The target is the bacterial molybdopterin synthase sulfur carrier subunit, and the binder is a 124-residue nanobody. None of these designs has been made or tested; all structures and binding effects are computed predictions.

Target sequence: MLNSSVLSKTAIDHDSKQLSPTIEIKIECFGAIERLLPSDLSLQTKSGMTISDILDDLICRYPKAESLLDRCACAIGEDIIPRQTLLESDSTVVLLSPVAGG

Starting design: QVQLQESGGGLVQAGGSLRLSCTTSGFTRSLPVSSWFRQAPGEEREFVGAITKSGGVTDYADSVKGRFTISRDNAKNTFYLQMNSLKTEDTAVYYCAKGSSLVAWDREEEYDYWGQGTQVTVSS

Co-folded model of the target and the binder:
Amino acid sequence: MLNSSVLSKTAIDHDSKQLSPTIEIKIECFGAIERLLPSDLSLQTKSGMTISDILDDLICRYPKAESLLDRCACAIGEDIIPRQTLLESDSTVVLLSPVAGG
Amino acid sequence: QVQLQESGGGLVQAGGSLRLSCTTSGFTRSLPVSSWFRQAPGEEREFVGAITKSGGVTDYADSVKGRFTISRDNAKNTFYLQMNSLKTEDTAVYYCAKGSSLVAWDREEEYDYWGQGTQVTVSS
Repeated sequence: MLNSSVLSKTAIDHDSKQLSPTIEIKIECFGAIERLLPSDLSLQTKSGMTISDILDDLICRYPKAESLLDRCACAIGEDIIPRQTLLESDSTVVLLSPVAGG
Repeated sequence: QVQLQESGGGLVQAGGSLRLSCTTSGFTRSLPVSSWFRQAPGEEREFVGAITKSGGVTDYADSVKGRFTISRDNAKNTFYLQMNSLKTEDTAVYYCAKGSSLVAWDREEEYDYWGQGTQVTVSS
């Protein structure tokens, strides 16, 4: 048995590829929506979910945010991205809503 | 009054095909996960497959991969299970379900709403 630690790592990778991998999505909020969601919000999901899927999950958890979540812009980094965008790996999604009073 | 109703079950010969439908009503906002489970007599309820609201992610039990396909028609508030190359082992009551877990969707306890079930019988 030349190197059991290498073989174990290879076997683990093959077994885990039978299921969609789990990724972490962090949510950062700007504007009015900040009052309706936690400031350090993150969630686990399967790879390949759209931003629309993530927002639907957030609405189930935080129903008072529904109207703002339906209207917010979504960004990754500095790019505004469509809600149909697939999330393939750990990501930070920025939600941009108008500021309250503004 | 949220309701899920399965239809399309019946008797089919091995090698044949059936399509099941799950029509939903009463939701104020659709949940993100739609799923099919099945239960043969004397067995535990078994995950068959799931699809997201957007249709972007699907997942299937190994026993049905390549033979069964889940799809959605959002305009009709309906999702489907297309079953091809049916085997006698596919004989079961099939249930549709809706839930919100984006991770553990193969676990029946993660689903809040269930249909009443439709019988599928595959004869040899």

Residues are numbered sequentially along each chain, without an antibody numbering scheme. The starting design engages the target with all three binding loops. In CDR1, R29 forms salt bridges with the target's D56, E66 and D70. In CDR2, K53 pairs with target D56, S54 hydrogen-bonds to target D53, and T52 and V57 rest against target M49. In CDR3, L102 and V103 lie along the target's Q44–K46 strand, while W105 covers target K46 and M49.

## Round 1: P32→K

The mutation P32→K replaces a CDR1 proline that only grazes the target's helical residues D53, D56 and C60. The variant's predicted grip is tighter than before, and it becomes the working design.

K32 forms a salt bridge with target D57, so a positive charge probably suits this acidic helix. Other shifts may contribute: binder D59 engages target S20 and K46, while binder K53 and L102 lose some packing.

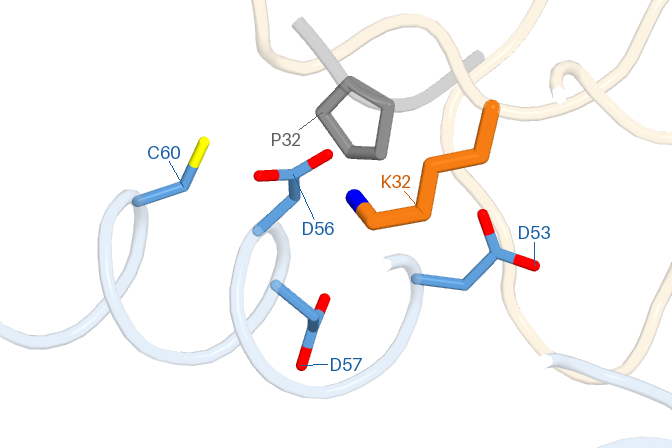
P32→K, with the old side chain in gray, the new one in orange, and target D53, D56, D57 and C60 in blue. In every panel, a dashed line is a polar contact in that particular model; some don't hold up in repeat predictions, and the text doesn't count them.

## Round 2: L102→S

In CDR3, L102 sits against target T45, I54 and D57, and its backbone hydrogen-bonds to T45 and K46. Adding L102→S should make binding much weaker, so leucine stays.

No reliable bound arrangement emerges for this variant. A small, polar serine presumably cannot replace leucine's hydrophobic packing between strand and helix.

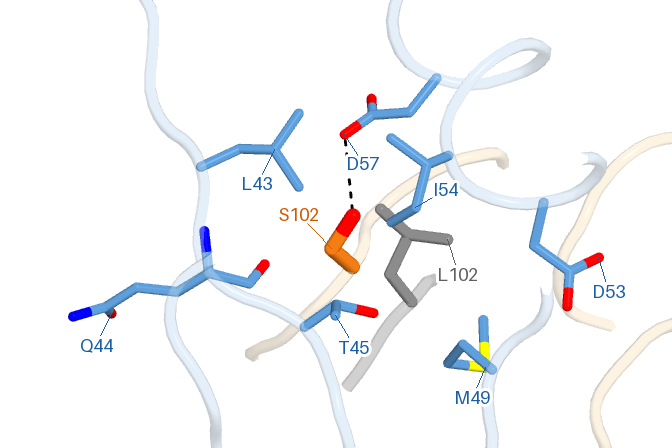
L102→S among target residues including T45, M49, I54 and D57.

## Round 3: W105→L

The mutation is W105→L, at a CDR3 position lying against target K46 and M49. The modelled hold becomes much tighter, and the working design takes on L105.

Leucine touches the same two residues, while binder K32 loses its packing and salt bridge with target D57. A smaller hydrophobic side chain may fit more comfortably, but the contacts do not explain so large a gain.

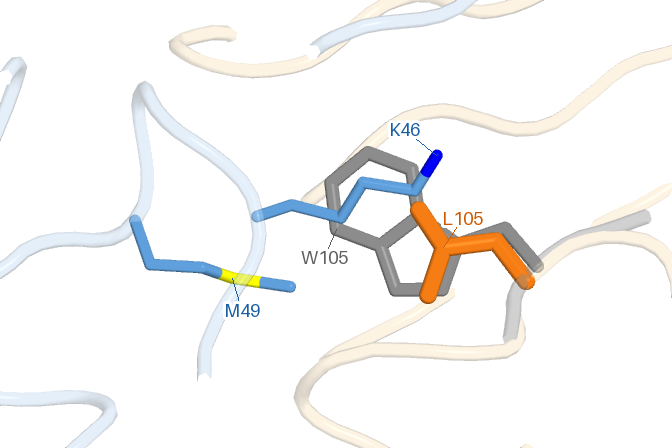
W105→L beside target K46 and M49.

## Round 4: K32→Q

K32→Q alters the CDR1 lysine, which now leans on target D53. The variant's computed grip is looser, and K32 is kept.

Glutamine hydrogen-bonds to the backbone of D53. Elsewhere, binder K53 gains a salt bridge to target D56, and binder L105 loses contact with target M49. Even without a direct salt bridge, lysine's charge probably serves better near the acidic helix than a neutral amide.

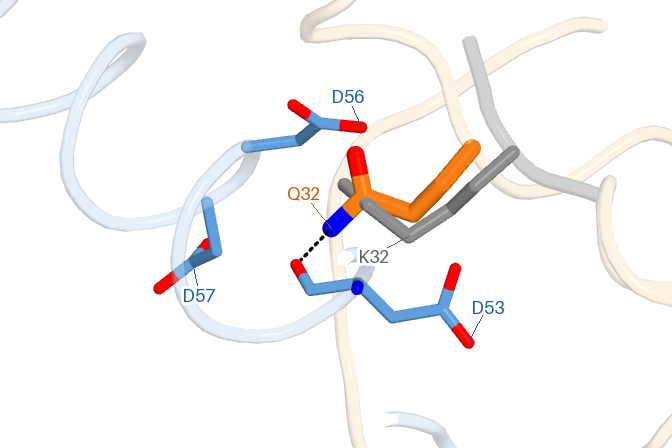
K32→Q with target D53, D56 and D57.

## Round 5: V33→W

The neighboring CDR1 residue, V33, makes only glancing contact with target M49. Introducing V33→W is expected to weaken binding greatly, and the mutation is dropped.

Tryptophan reaches target K46 and M49, and binder K32 regains its bridge to target D57. However, binder V57 and L105 come off M49, and binder D59 loses its bridge to K46. The large ring appears to displace residues that already serve this patch.

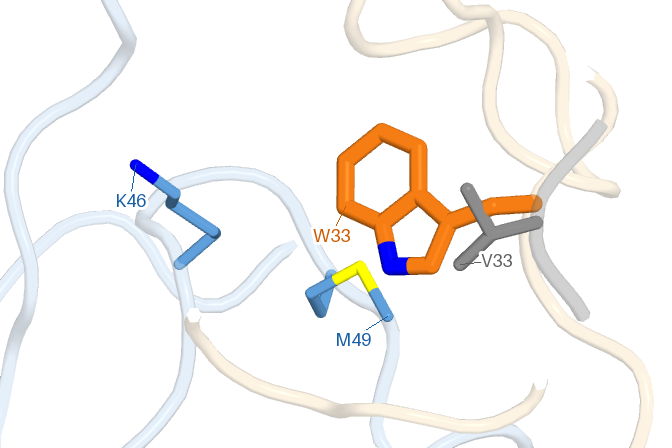
V33→W next to target K46 and M49.

## Round 6: T52→S

T52→S removes a methyl group from a CDR2 residue resting on target M49. The predicted effect is a tighter hold, and S52 joins K32 and L105 in the working design.

Serine keeps the M49 contact. Binder K32 now lies against target D56 and D57 and recovers its salt bridge to D57. The trimmed side chain may let the loops settle more favorably against the helix.

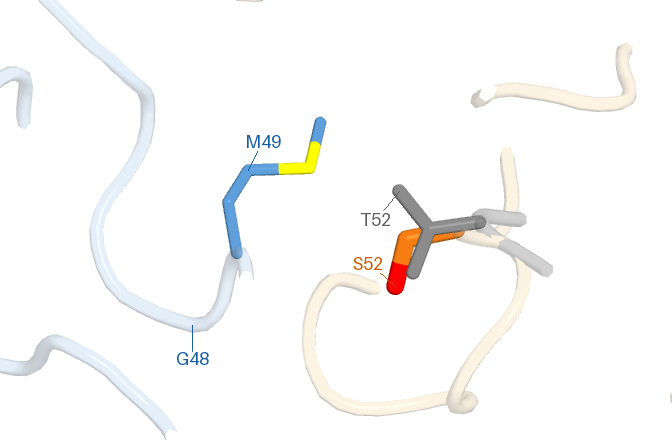
T52→S near target G48 and M49.

## Round 7: S54→R

S54→R lengthens a CDR2 residue that now just brushes target G48, T50 and L86. This variant's modelled grip is looser, so S54 remains.

Arginine contacts the target's S52 and forms salt bridges with its D53 and D56. These favorable-looking contacts do not account for the loss. Possibly, with binder K32 and K53 already at the helix, another charge fails to repay the cost of shedding its water.

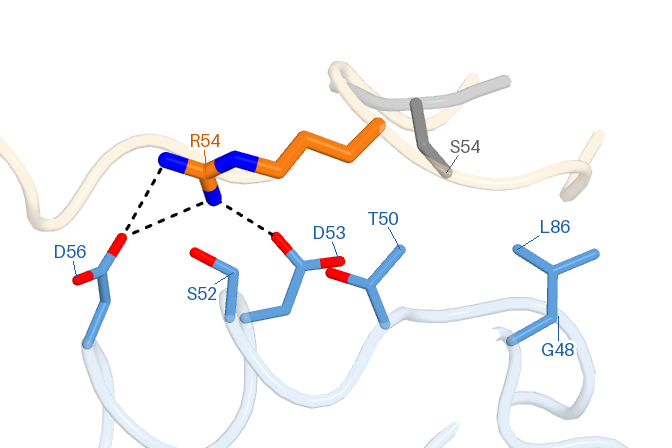
S54→R with target residues including T50, S52, D53 and D56.

## Round 8: R29→G

In CDR1, R29 bridges to target D56, E66 and D70 and lies against target I59. With R29→G, binding should be weaker, and the working design keeps arginine.

Glycine retains only a faint contact with D56, and binder K32 and K53 lose their salt bridges as well. Arginine likely both attracts the acidic patch and helps position the nearby lysines.

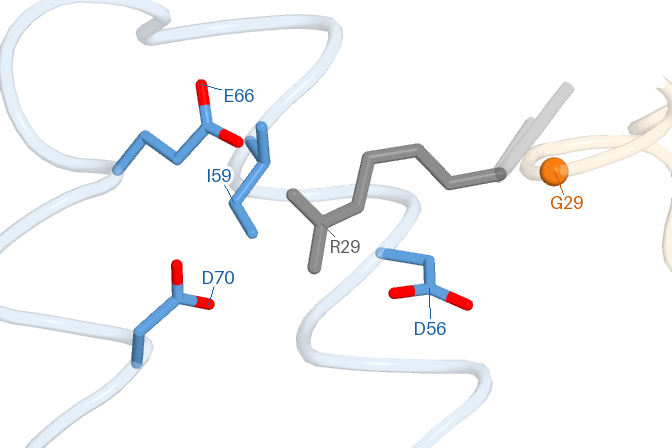
R29→G with target D56, I59, E66 and D70.

## Round 9: G56→S

The mutation is G56→S, where CDR2 skims target S47, G48 and L86. The computed hold is far looser, and glycine is retained.

Serine adds a hydrogen bond to the backbone of G48. Binder R29 gains packing on target D56, while binder L102 slips off target I54. The loop may need a backbone shape or close approach that glycine permits, although the contacts alone do not establish this.

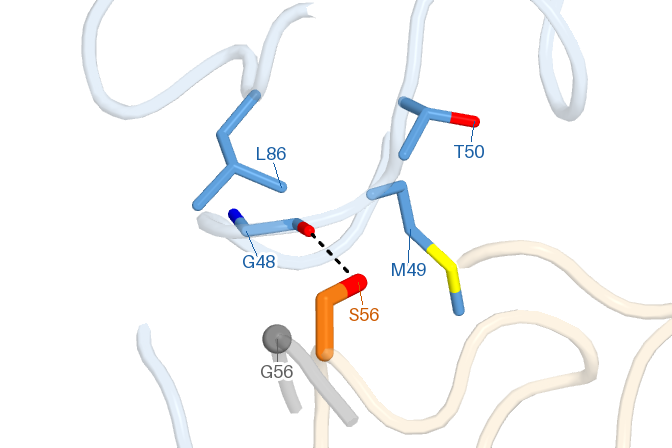
G56→S beside target G48, M49, T50 and L86.

## Round 10: V57→L

V57→L enlarges a CDR2 side chain nestled against target K46, G48 and M49. The variant's predicted grip is about the same as before, so V57 stays.

Leucine keeps those contacts and also reaches target S20. Meanwhile, binder D59 loses its salt bridge to K46, and binder L105 leaves M49. The gain and the losses plausibly cancel.

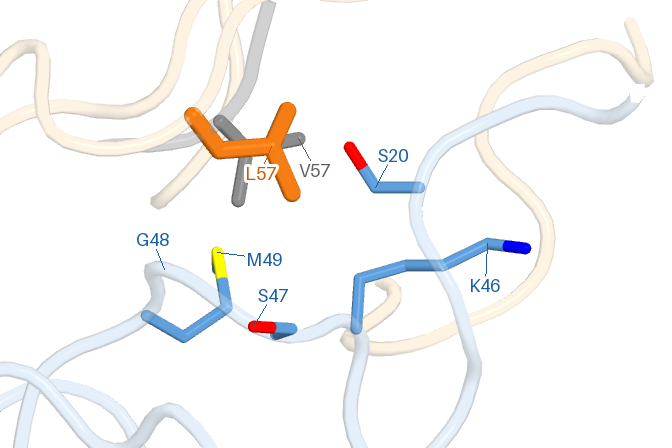
V57→L with target S20 and K46 through M49.

## Round 11: L102→Y

Binder L102 now fits against target T45, D53, I54 and D57, with its backbone bonded to T45 and K46. Adding L102→Y is predicted to make binding much weaker, and it is not carried forward.

The variant cannot be placed on the target with confidence, leaving its contacts unknown. Tyrosine's rigid ring may be too long for the space that leucine fills.

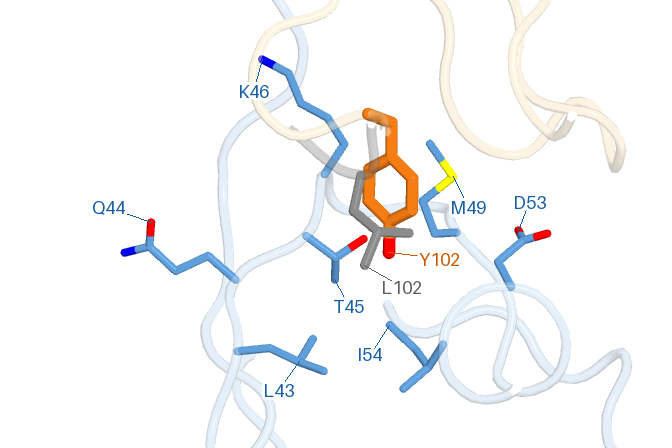
L102→Y laid onto the working design's pose, with target residues including T45, K46, D53 and I54.

## Round 12: V57→T

V57→T puts a hydroxyl in place of a methyl group where CDR2 meets target K46, G48 and M49. The modelled hold is essentially unchanged, and the working design retains valine.

Threonine hydrogen-bonds to the backbone of target S47, G48 and M49. It has nearly valine's shape, and these polar contacts seem to make up for the hydrophobic packing it gives up.

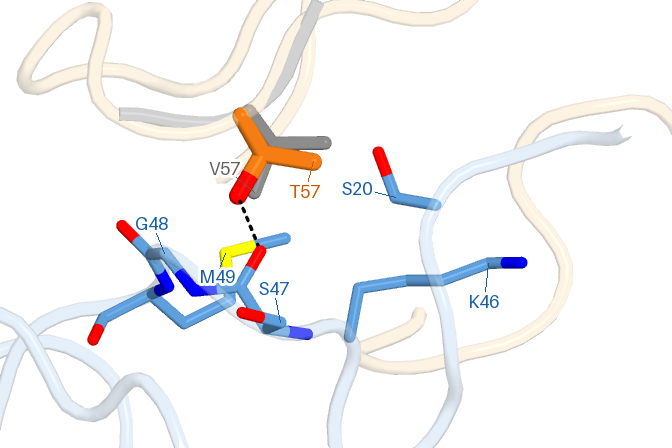
V57→T alongside target S20, K46, S47, G48 and M49.

## Round 13: K32→N

K32→N replaces the CDR1 lysine that runs along target D53, D56 and D57 and forms a salt bridge with D57. The variant's grip is predicted to be far looser, so lysine stays.

Asparagine touches only D53. Like glutamine, it lacks the positive charge, and it is shorter still, which suggests that both charge and reach matter here.

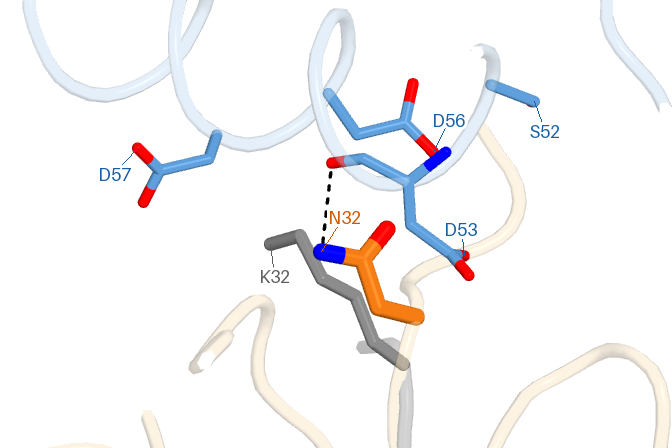
K32→N with the target's S52, D53, D56 and D57.

## Round 14: V57→G

Binder V57 rests on target K46, G48 and M49. Removing its side chain with V57→G should weaken binding sharply, and the working design is unchanged.

Glycine hardly reaches target G48, M49 and D53. Binder F47, S52 and S54 find new contacts, but the salt bridges from binder R29 to target D70 and from binder D59 to target K46 disappear. A side chain here probably helps seat the wider interface.

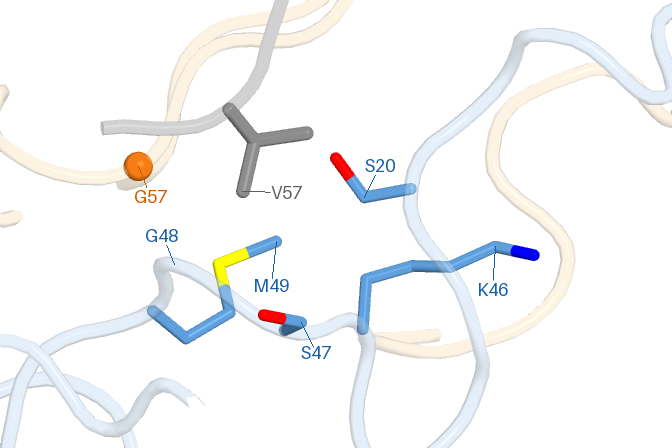
V57→G near target S20 and K46 through M49.

## Round 15: L102→W

The mutation is L102→W, at the CDR3 leucine lodged between the target's strand at T45 and K46 and its helix at D53, I54 and D57. The expected hold is much looser, and L102 is kept.

Again there is no trustworthy bound structure to inspect. Taken with serine and tyrosine, tryptophan suggests a site that needs hydrophobic filling but has little room for an aromatic ring.

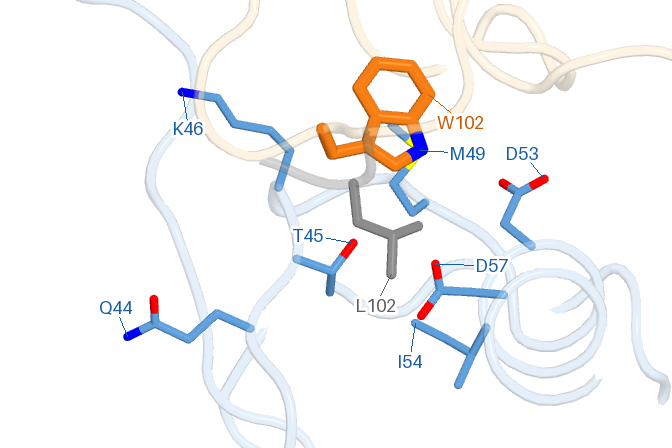
L102→W overlaid on the working design's pose, with target residues including T45, D53, I54 and D57.

## Round 16: V57→N

V57→N places an amide where the CDR2 valine contacts target K46, G48 and M49. The variant's computed grip is much looser, and valine remains.

Asparagine hydrogen-bonds to target S20 and the backbone of S47 and G48, and still touches M49. However, binder K32 loses target D53 and binder L102 loses target I54. Since threonine is tolerated, polarity alone is an unlikely cause; satisfying the amide may pull the binder out of its preferred position.

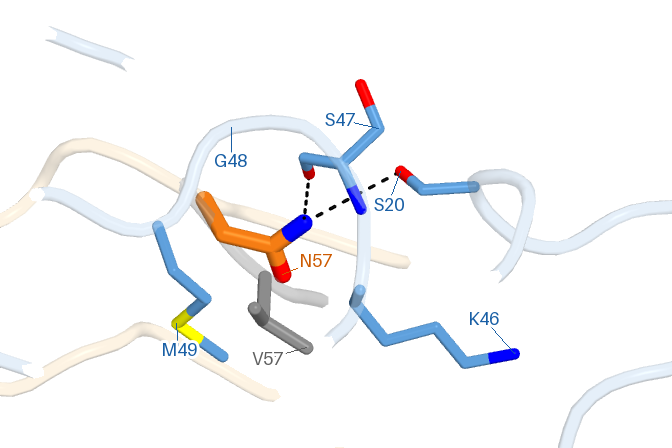
V57→N with target S20, K46, S47, G48 and M49.

## The final design

The best design of the series is the working design from round 6, carrying P32→K, T52→S and W105→L. It is predicted to bind much more tightly than the start, and its interface is modelled with confidence.

Final sequence: QVQLQESGGGLVQAGGSLRLSCTTSGFTRSLKVSSWFRQAPGEEREFVGAISKSGGVTDYADSVKGRFTISRDNAKNTFYLQMNSLKTEDTAVYYCAKGSSLVALDREEEYDYWGQGTQVTVSS

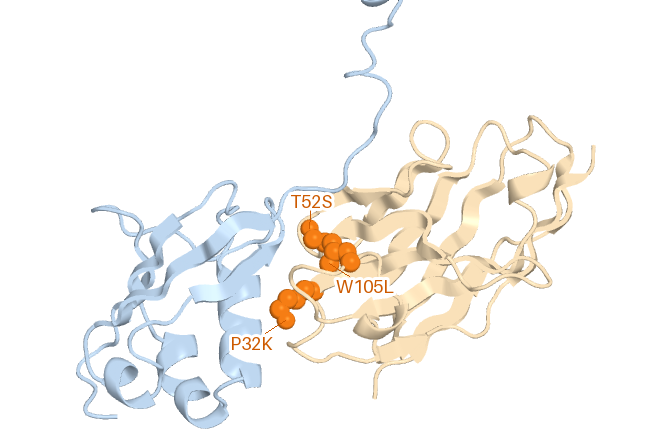
The whole final complex, with the target in pale blue, the binder in pale orange, and side chains that differ from the start as orange spheres.

## What this target wants

The predictions favor long, positively charged side chains facing the target's acidic helices: binder R29 toward D56, E66 and D70, binder K32 toward D57, and binder K53 toward D56. Neutral replacements at 29 or 32 fare worse, but so does an extra arginine at 54, so the placement of charge matters.

Along the target's strand and around its M49, the predictions favor medium-sized aliphatic residues. Binder L102 combines packing with backbone hydrogen bonds and tolerates none of serine, tyrosine or tryptophan. Beside it, V103 covers target Q44 and T45. Tryptophan is best avoided at binder positions 105 and 33, where leucine and valine, respectively, do far better.

In CDR2, the modelled preference is for serine at 52, glycine at 56, and valine, leucine or threonine at 57, avoiding glycine and asparagine there. Binder D59 extends the interface to target S20 and K46, though it is never varied. Added hydrogen bonds or salt bridges do not by themselves mean tighter predicted binding, so each is best weighed against what it disturbs elsewhere.